Q: One tyrosine on the target, the urease accessory protein UreE from Ruminiclostridium, is surrounded by side chains of the starting minibinder. How is the interface arranged around it?

Target: MLIDSIICSKPEKIDLTGFDMDYVEVEWYEVSKKILHKTSKKGREVGIKLNIDRALRHGDILHLEGNSAVIVEIPECECIALEPQTLAAMGKACYEIGNRHSPLFYQEERLLMPYDPPLLEALKKCGFVAYKCSARLIRPLGGGTGGHSHGHEHTHETVSKHQHHIHEQGQSYELSNSTR

Starting binder: MNLSGLSREEFTQLMKAAGLAVFDEEAKEAKKNGKKPKKSKKEMLKIFEEFAEEFLEYFKENQ

Co-folded model of the target and the binder:
Amino acid sequence: MLIDSIICSKPEKIDLTGFDMDYVEVEWYEVSKKILHKTSKKGREVGIKLNIDRALRHGDILHLEGNSAVIVEIPECECIALEPQTLAAMGKACYEIGNRHSPLFYQEERLLMPYDPPLLEALKKCGFVAYKCSARLIRPLGGGTGGHSHGHEHTHETVSKHQHHIHEQGQSYELSNSTR
Amino acid sequence: MNLSGLSREEFTQLMKAAGLAVFDEEAKEAKKNGKKPKKSKKEMLKIFEEFAEEFLEYFKENQ
Repeated sequence: MLIDSIICSKPEKIDLTGFDMDYVEVEWYEVSKKILHKTSKKGREVGIKLNIDRALRHGDILHLEGNSAVIVEIPECECIALEPQTLAAMGKACYEIGNRHSPLFYQEERLLMPYDPPLLEALKKCGFVAYKCSARLIRPLGGGTGGHSHGHEHTHETVSKHQHHIHEQGQSYELSNSTR
Repeated sequence: MNLSGLSREEFTQLMKAAGLAVFDEEAKEAKKNGKKPKKSKKEMLKIFEEFAEEFLEYFKENQ
């Protein structure tokens, strides 16, 4: 089937009682791709070509026909998690993670990132209590491309393969000239 | 962490205070190594002010 629009991004707003629910798995790093070819969990061939300027979201309803629904599911993946106990710790964490150009998510009072062993080690060396977990990466922090490091520090050199279709790094470069 | 007692202004000021602390740490480390800080105090405060804006927008959407 070919999908060119999203019916509803909040499935709880539509009464799906008694529906035959089918799921298309979309990886967190695929949600911004212009064209996706997927096989649903029930074996349906699904082509997705959206003409809108937003990424796919976990829970997006792609198709409703009779008593059948096709829904986007972002699977769990290996993640790094941090649970900052203070606002100061959270700000420092966002700053350090942004400097390393990792995608950043905030869910259930945790900062989440795609799993990357060098990043986990670097965060531990900074003094953070960081750990490996499994989670769905569904709520990116910052709405803009590369915007979570904000204002002055951009790179365009490499999009992380963990987020190669969602955000570019910012446009500014790091300033080496500063005052105290 | 529970942020439910904070006005937007209080949240922003606390985040900017975190930025000053990070600036001071980086300036001390840079001086210890005979270098200048990579970011000015003003730049650091703006970065953390933007973090505050992102979190405040996130909380509004997810309440």

A: That is target Y95, whose ring is met by binder V22, E26, K39, M44, I47, F48 and F51. The binder's first helix also covers target L87, A88 and G91, and its E25 forms a salt bridge with target K92. On the second helix, binder F55 sits among target M90, C94, Y106 and L141. All structures and outcomes here are computed predictions, untested by experiment. Each step mutates the template, meaning the best binder so far.

Q: In what direction, if any, would K41I/E54M move binding?

A: Upward, by prediction, so both mutations enter the template. Binder position 41 has no lasting contact either way. On the second helix, E54 lies against target G142 and H148, whereas M54 meets L141 and G142 in a shifted pose. Methionine plausibly suits that leucine better than a carboxylate does, though its effect is not isolated.

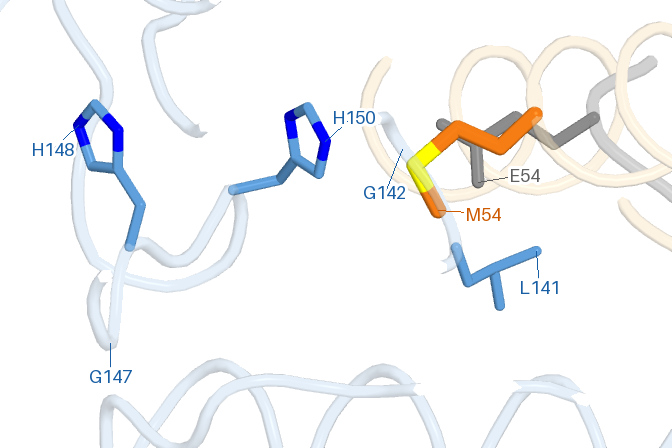
E54M near target L141, G142 and H148, with the old side chain gray, the new one orange and target residues blue. The close-ups each come from a single predicted structure, whose polar contacts are dashed; the text goes by what most predictions agree on, which may be fewer bonds.

Q: Where does A18V/E26Y/F48M stand relative to the template?

A: Far behind in predicted binding. In the template, binder A18 rests on target A88, E26 hydrogen-bonds to target Y95, and F48 covers target G91 and Y95. The variant has no reliable placement, so contacts cannot tell us which mutation is responsible.

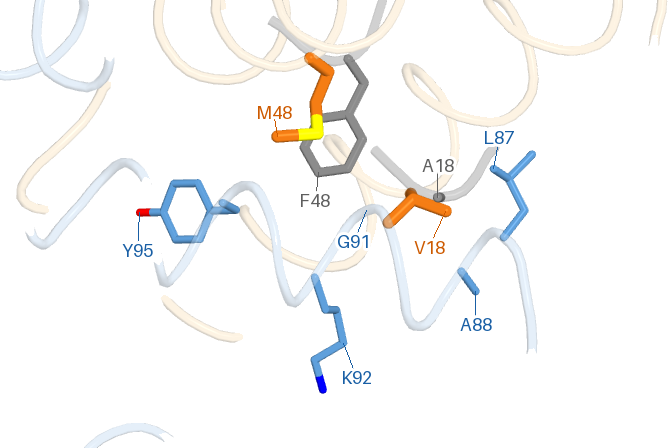
A18V and F48M beside target A88, G91 and Y95.

Q: If we introduce M44L/F48Y, should we expect improvement?

A: No, expect a steep decline. Binder L44 still touches target Y95. Y48 keeps target G91 and Y95 and adds a hydrogen bond to the G91 backbone, but the pose moves and binder M15 leaves G91. The hydroxyl may be awkward where the helices approach closely, although M44L could also contribute.

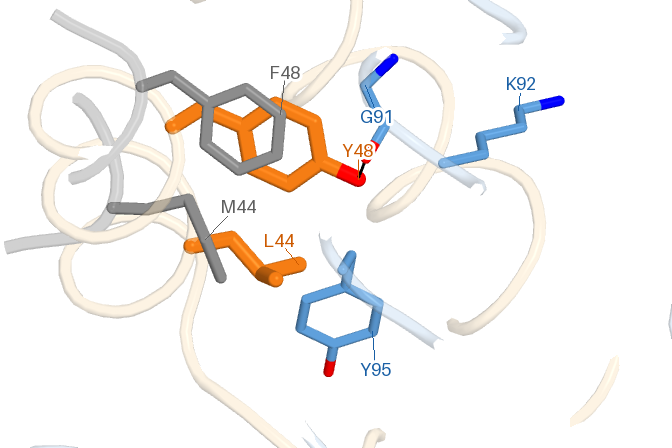
F48Y and M44L with target G91, K92 and Y95.

Q: Should N2K/Y58H be avoided?

A: No, it boosts predicted binding, and both mutations are kept. Binder position 2 makes no steady contact. H58 preserves the tyrosine's packing against target Y106, R139 and L141 and its hydrogen bond to the Y106 backbone, and adds one to the backbone of target P140. Histidine's two ring nitrogens may suit these exposed backbone groups.

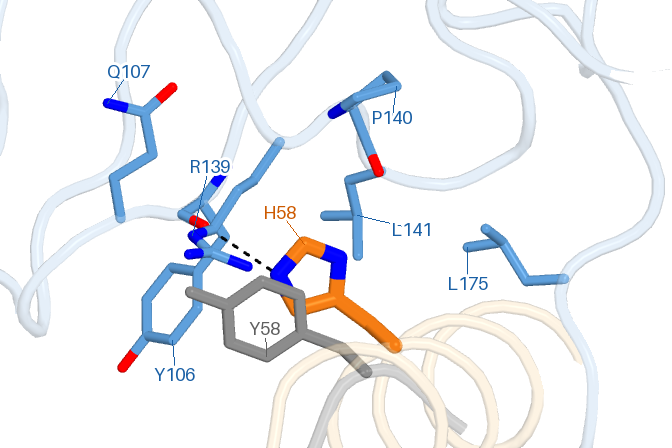
Y58H among target Y106, R139, P140 and L141.

Q: What's A21G/F55L likely to do to binding?

A: Likely diminish it sharply. Binder L55 retains target M90 and L141 but loses C94 and Y106, which the larger ring reaches. Binder position 21 stays off the target, yet glycine could loosen the first helix, so either mutation may be costly.

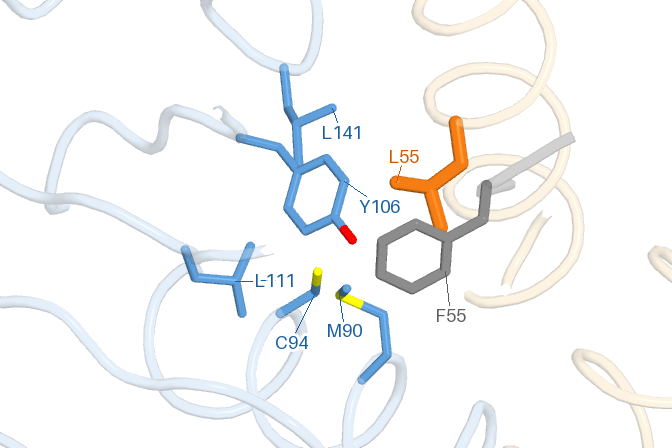
F55L facing target M90, C94, Y106 and L141.

Q: Which way, if any, would L3F/L14R/K39H move binding?

A: Upward in the predictions, and all three join the template. In the binder's opening loop, L3 only grazes target L87, while F3 lies against T86, L87 and M90. Binder R14 and H39 keep target L87 and Y95 respectively, though position 39 loses target H150.

As the pose adjusts, binder F11 gains target M90, F55 gains target L111, and the H58 backbone bonds to target R139. Binder M1 gives up target L87 and M90, and binder M15 also leaves L87. Fuller coverage of this hydrophobic patch by F3 is a plausible explanation, but the mutations are not separated.

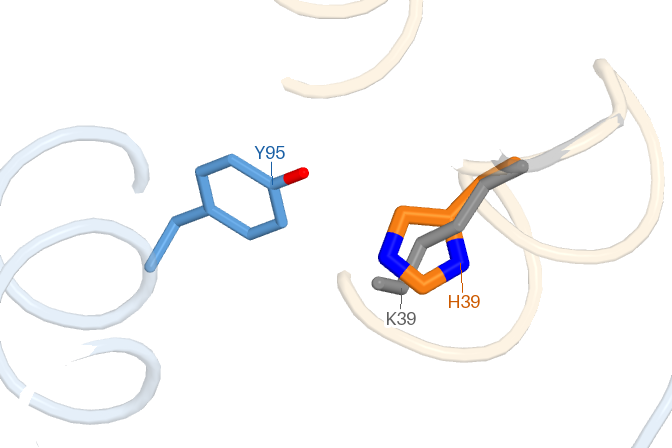
K39H beside target Y95, with the old binder laid onto the new pose.

Q: Where does E50D/Q63N stand against this template?

A: About level in predicted binding, so the template stays. Binder position 50, on the second helix, and position 63, at the tail, hold no steady target contact before or after shortening.

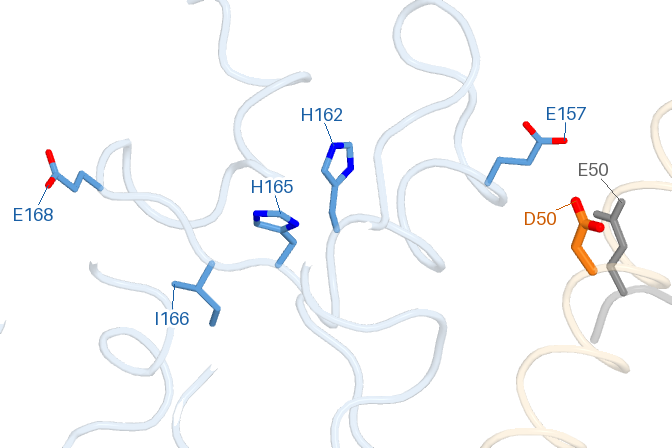
E50D with target H162, H165 and I166.

Q: Should we expect K2H/H58Y to improve the binder?

A: No, expect a decline. Binder position 2 loses its faint touch on target E109. Y58 still bonds to the target Y106 backbone but lacks histidine's hydrogen bonds to target R139. Binder F11 also loses target M90, and F55 loses target L111, although binder M1 and M15 recover some packing. Together with the earlier Y58H step, this suggests histidine fits better than tyrosine, but position 2 changes both times.

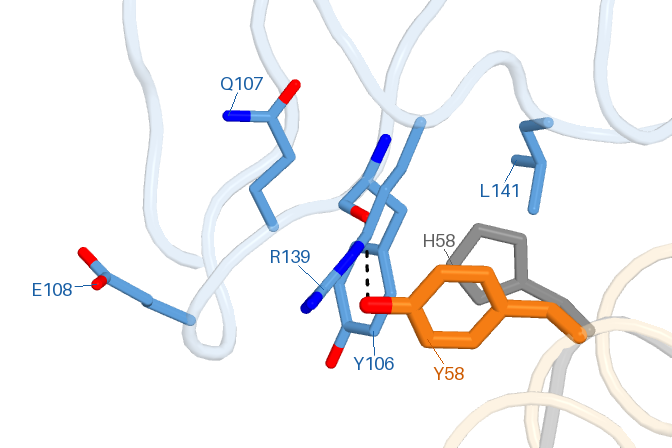
H58Y near target Y106, R139 and L141, with the old binder laid onto the new pose.

Q: Should K2S/S40W be avoided?

A: Yes, predicted binding drops severely, and no dependable pose emerges. In the template, binder K2 merely brushes target E109, and S40, in the loop between the helices, has no stable partner. Those contacts don't explain the loss.

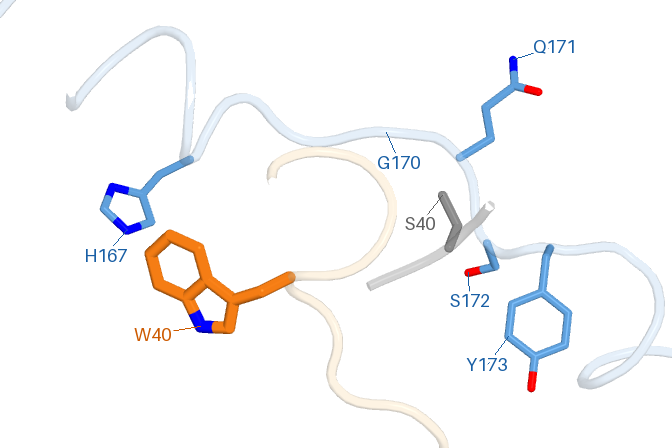
S40W near target H167, Q171 and Y173, with the variant laid onto the template's pose.

Q: What's F23W/F55L likely to do?

A: Likely nothing much, and the template is unchanged. Binder position 23 stays out of the interface. L55 keeps target M90 and L141 while losing C94, Y106 and L111. Leucine is therefore tolerable in this setting, which cautions against blaming it alone for the drop with A21G, though the template differs too.

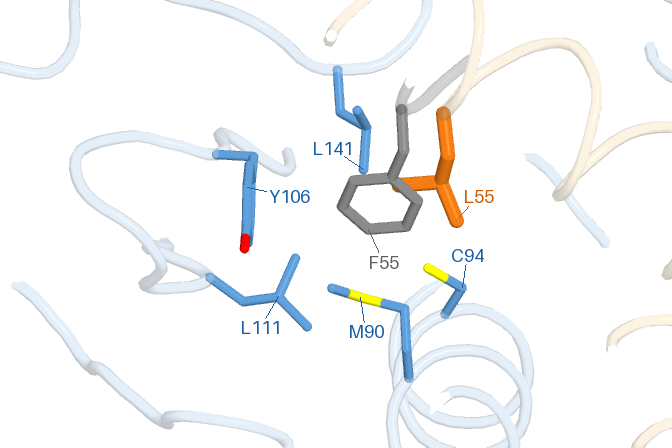
F55L among target M90, C94, Y106, L111 and L141.

Q: In what direction would K38M/K42L move binding?

A: In neither; predicted binding stays put, as does the template. The binder's loop residue K38 gives up only a glancing contact with target N99, and position 42 has none to lose. Neither new hydrophobic side chain finds a steady partner on the target.

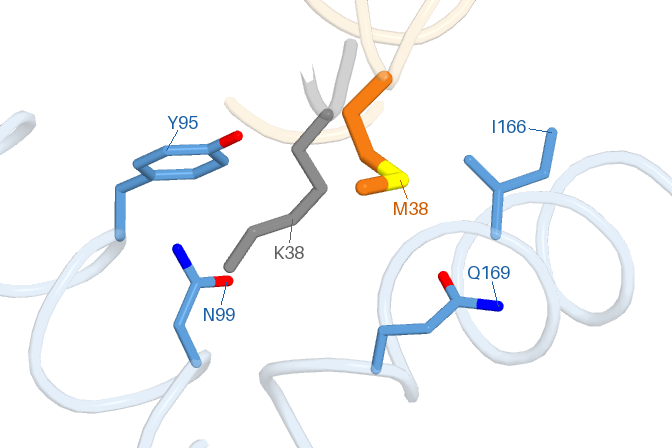
K38M near target Y95 and N99.

Q: How does V22T/E26I/F55L compare with the template?

A: It is predicted to fall behind. Binder T22 only skims target K92 and Y95, where valine packs, and I26 touches Y95 but cannot hydrogen-bond to it. Binder L55 again loses target C94, Y106 and L111. Since F55L is tolerated alongside F23W, the looser hold around target Y95 may be what matters.

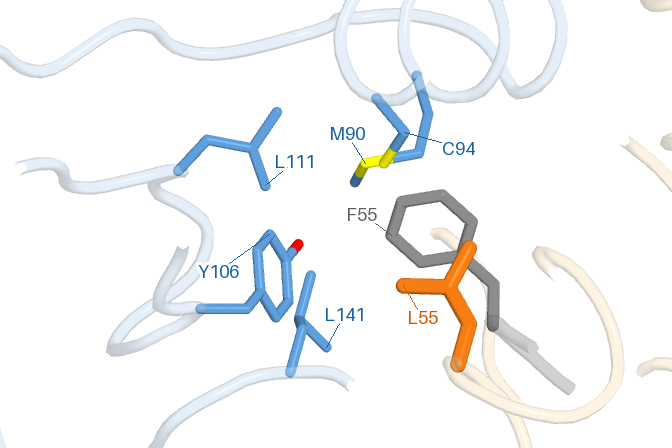
F55L with target M90, C94, Y106, L111 and L141.

Q: If we introduce M54Y/E61Y, should the binder improve?

A: No, expect a large decline. Binder M54 lies against target L141 and G142 in the template, and E61 just reaches target R139. Two bulky rings might crowd that target loop, but without a trustworthy pose for the variant this is conjecture.

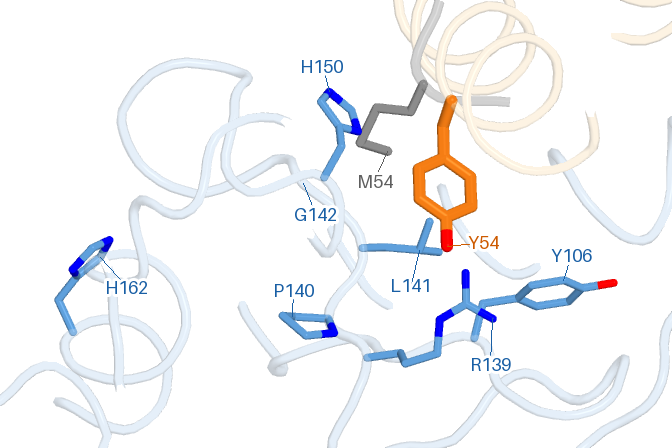
M54Y beside target R139, P140, L141 and G142.

Q: Is K46Q/Q63V one to avoid?

A: Not necessarily; it's predicted to be neutral, though it isn't carried forward. Binder position 46 remains without a target partner. The terminal V63 grazes target R139 and binder M1 picks up target E109, with no evident benefit.

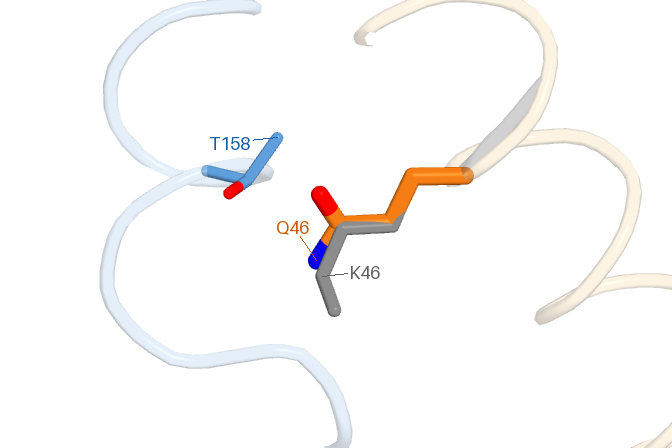
K46Q and target T158, with the old binder laid onto the new pose.

Q: What's the likely effect of F11V/K46E on binding?

A: It is expected to weaken. On the binder's first helix, F11 spans target L87 and M90, whereas V11 reaches only L87. Binder F55 also loses target Y106 and L111. With binder position 46 still out of contact, the small valine is the likelier cause, although the charge reversal cannot be excluded.

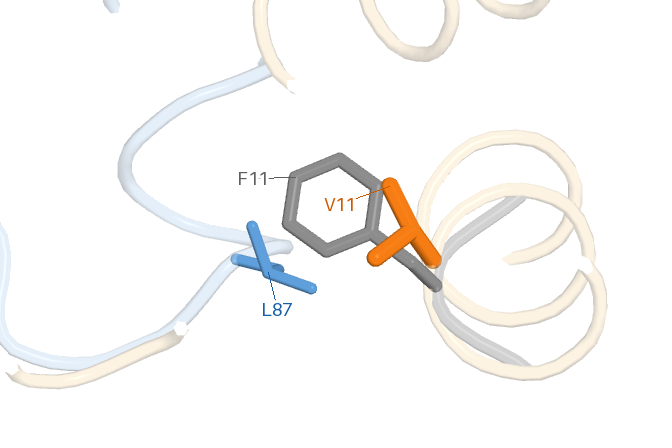
F11V beside target L87, with the old binder laid onto the new pose.

Q: Which way would E26D/P37L/F51V move binding?

A: Downward, as modelled. The shorter binder D26 loses both its packing and its hydrogen bond with target Y95. V51 keeps target C94 but trades Y95 for G91, and binder V22 slips off Y95 too. Uncovering that tyrosine probably hurts. Binder position 37 makes no steady contact, though removing its proline could alter the loop.

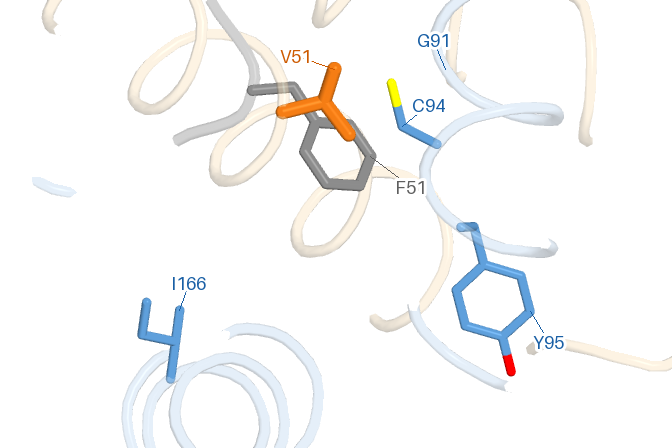
F51V with target G91, C94 and Y95.

Q: Where does F11M/H58F stand relative to the template?

A: Roughly level in the predictions, so it isn't adopted. Binder M11 keeps target L87 but loses M90. F58 makes none of histidine's hydrogen bonds, yet lies against target Y106, R139, P140 and L141. Packing may compensate, so those bonds do not appear indispensable.

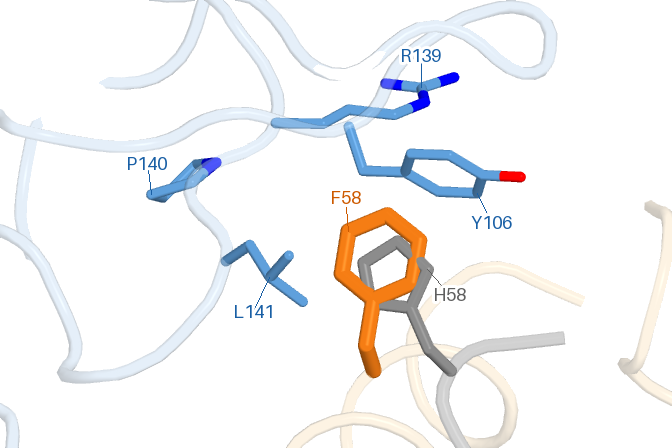
H58F among target Y106, R139, P140 and L141.

Q: If we introduce K2R/K38L, should we expect improvement?

A: No, expect no meaningful change. Binder R2 gains a salt bridge with target E109, a hydrogen bond to the target P84 backbone and packing against target Q85, while L38 loses a faint touch on target N99. Polar contacts at an exposed edge may do little more than replace interactions with water.

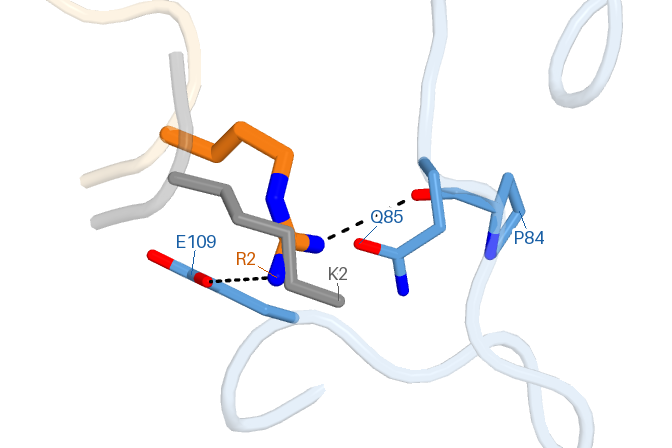
K2R near target P84, Q85 and E109.

Q: Which design comes out best overall?

A: The template carrying N2K/L3F/L14R/K39H/K41I/E54M/Y58H. It is predicted to bind far better than the starting design, with a confidently modelled interface.

Final binder: MKFSGLSREEFTQRMKAAGLAVFDEEAKEAKKNGKKPKHSIKEMLKIFEEFAEMFLEHFKENQ

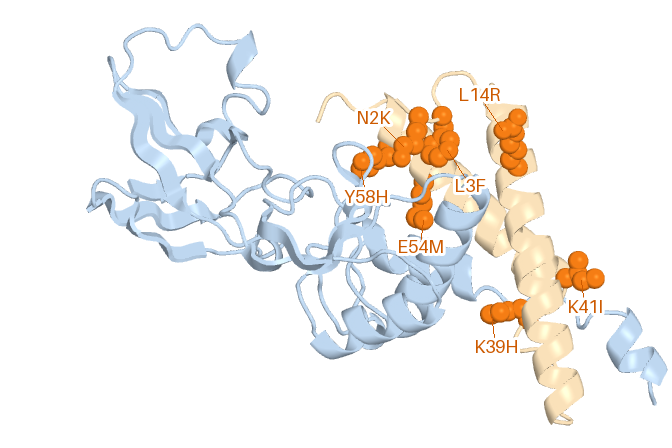
The whole final complex, with the target pale blue, the binder pale orange and side chains that differ from the start as orange spheres.

Q: What does this target want from a binder?

A: The predictions favor a largely hydrophobic face with a few well-placed polar groups. Around target Y95, they favor binder V22, M44, F48 and F51 for packing, and E26 for a hydrogen bond, with E25 pairing with target K92 nearby. Over target L87 and M90, they favor large nonpolar side chains such as binder F3 and F11, with methionine tolerated at 11.

Toward target Y106 and the R139 to G142 loop, they favor methionine at binder position 54, phenylalanine at 55 and histidine at 58. Leucine at 55 and phenylalanine at 58 are each tolerated in one combination.

They disfavor variants that loosen the enclosure of target Y95, shrink binder position 11 to valine, put glycine in the first helix, or bring tyrosine to binder positions 48, 54 or 58, though each warning rests on mutations made in combination. Extra contacts at the rim, such as those from binder R2 or V63, bring no predicted gain.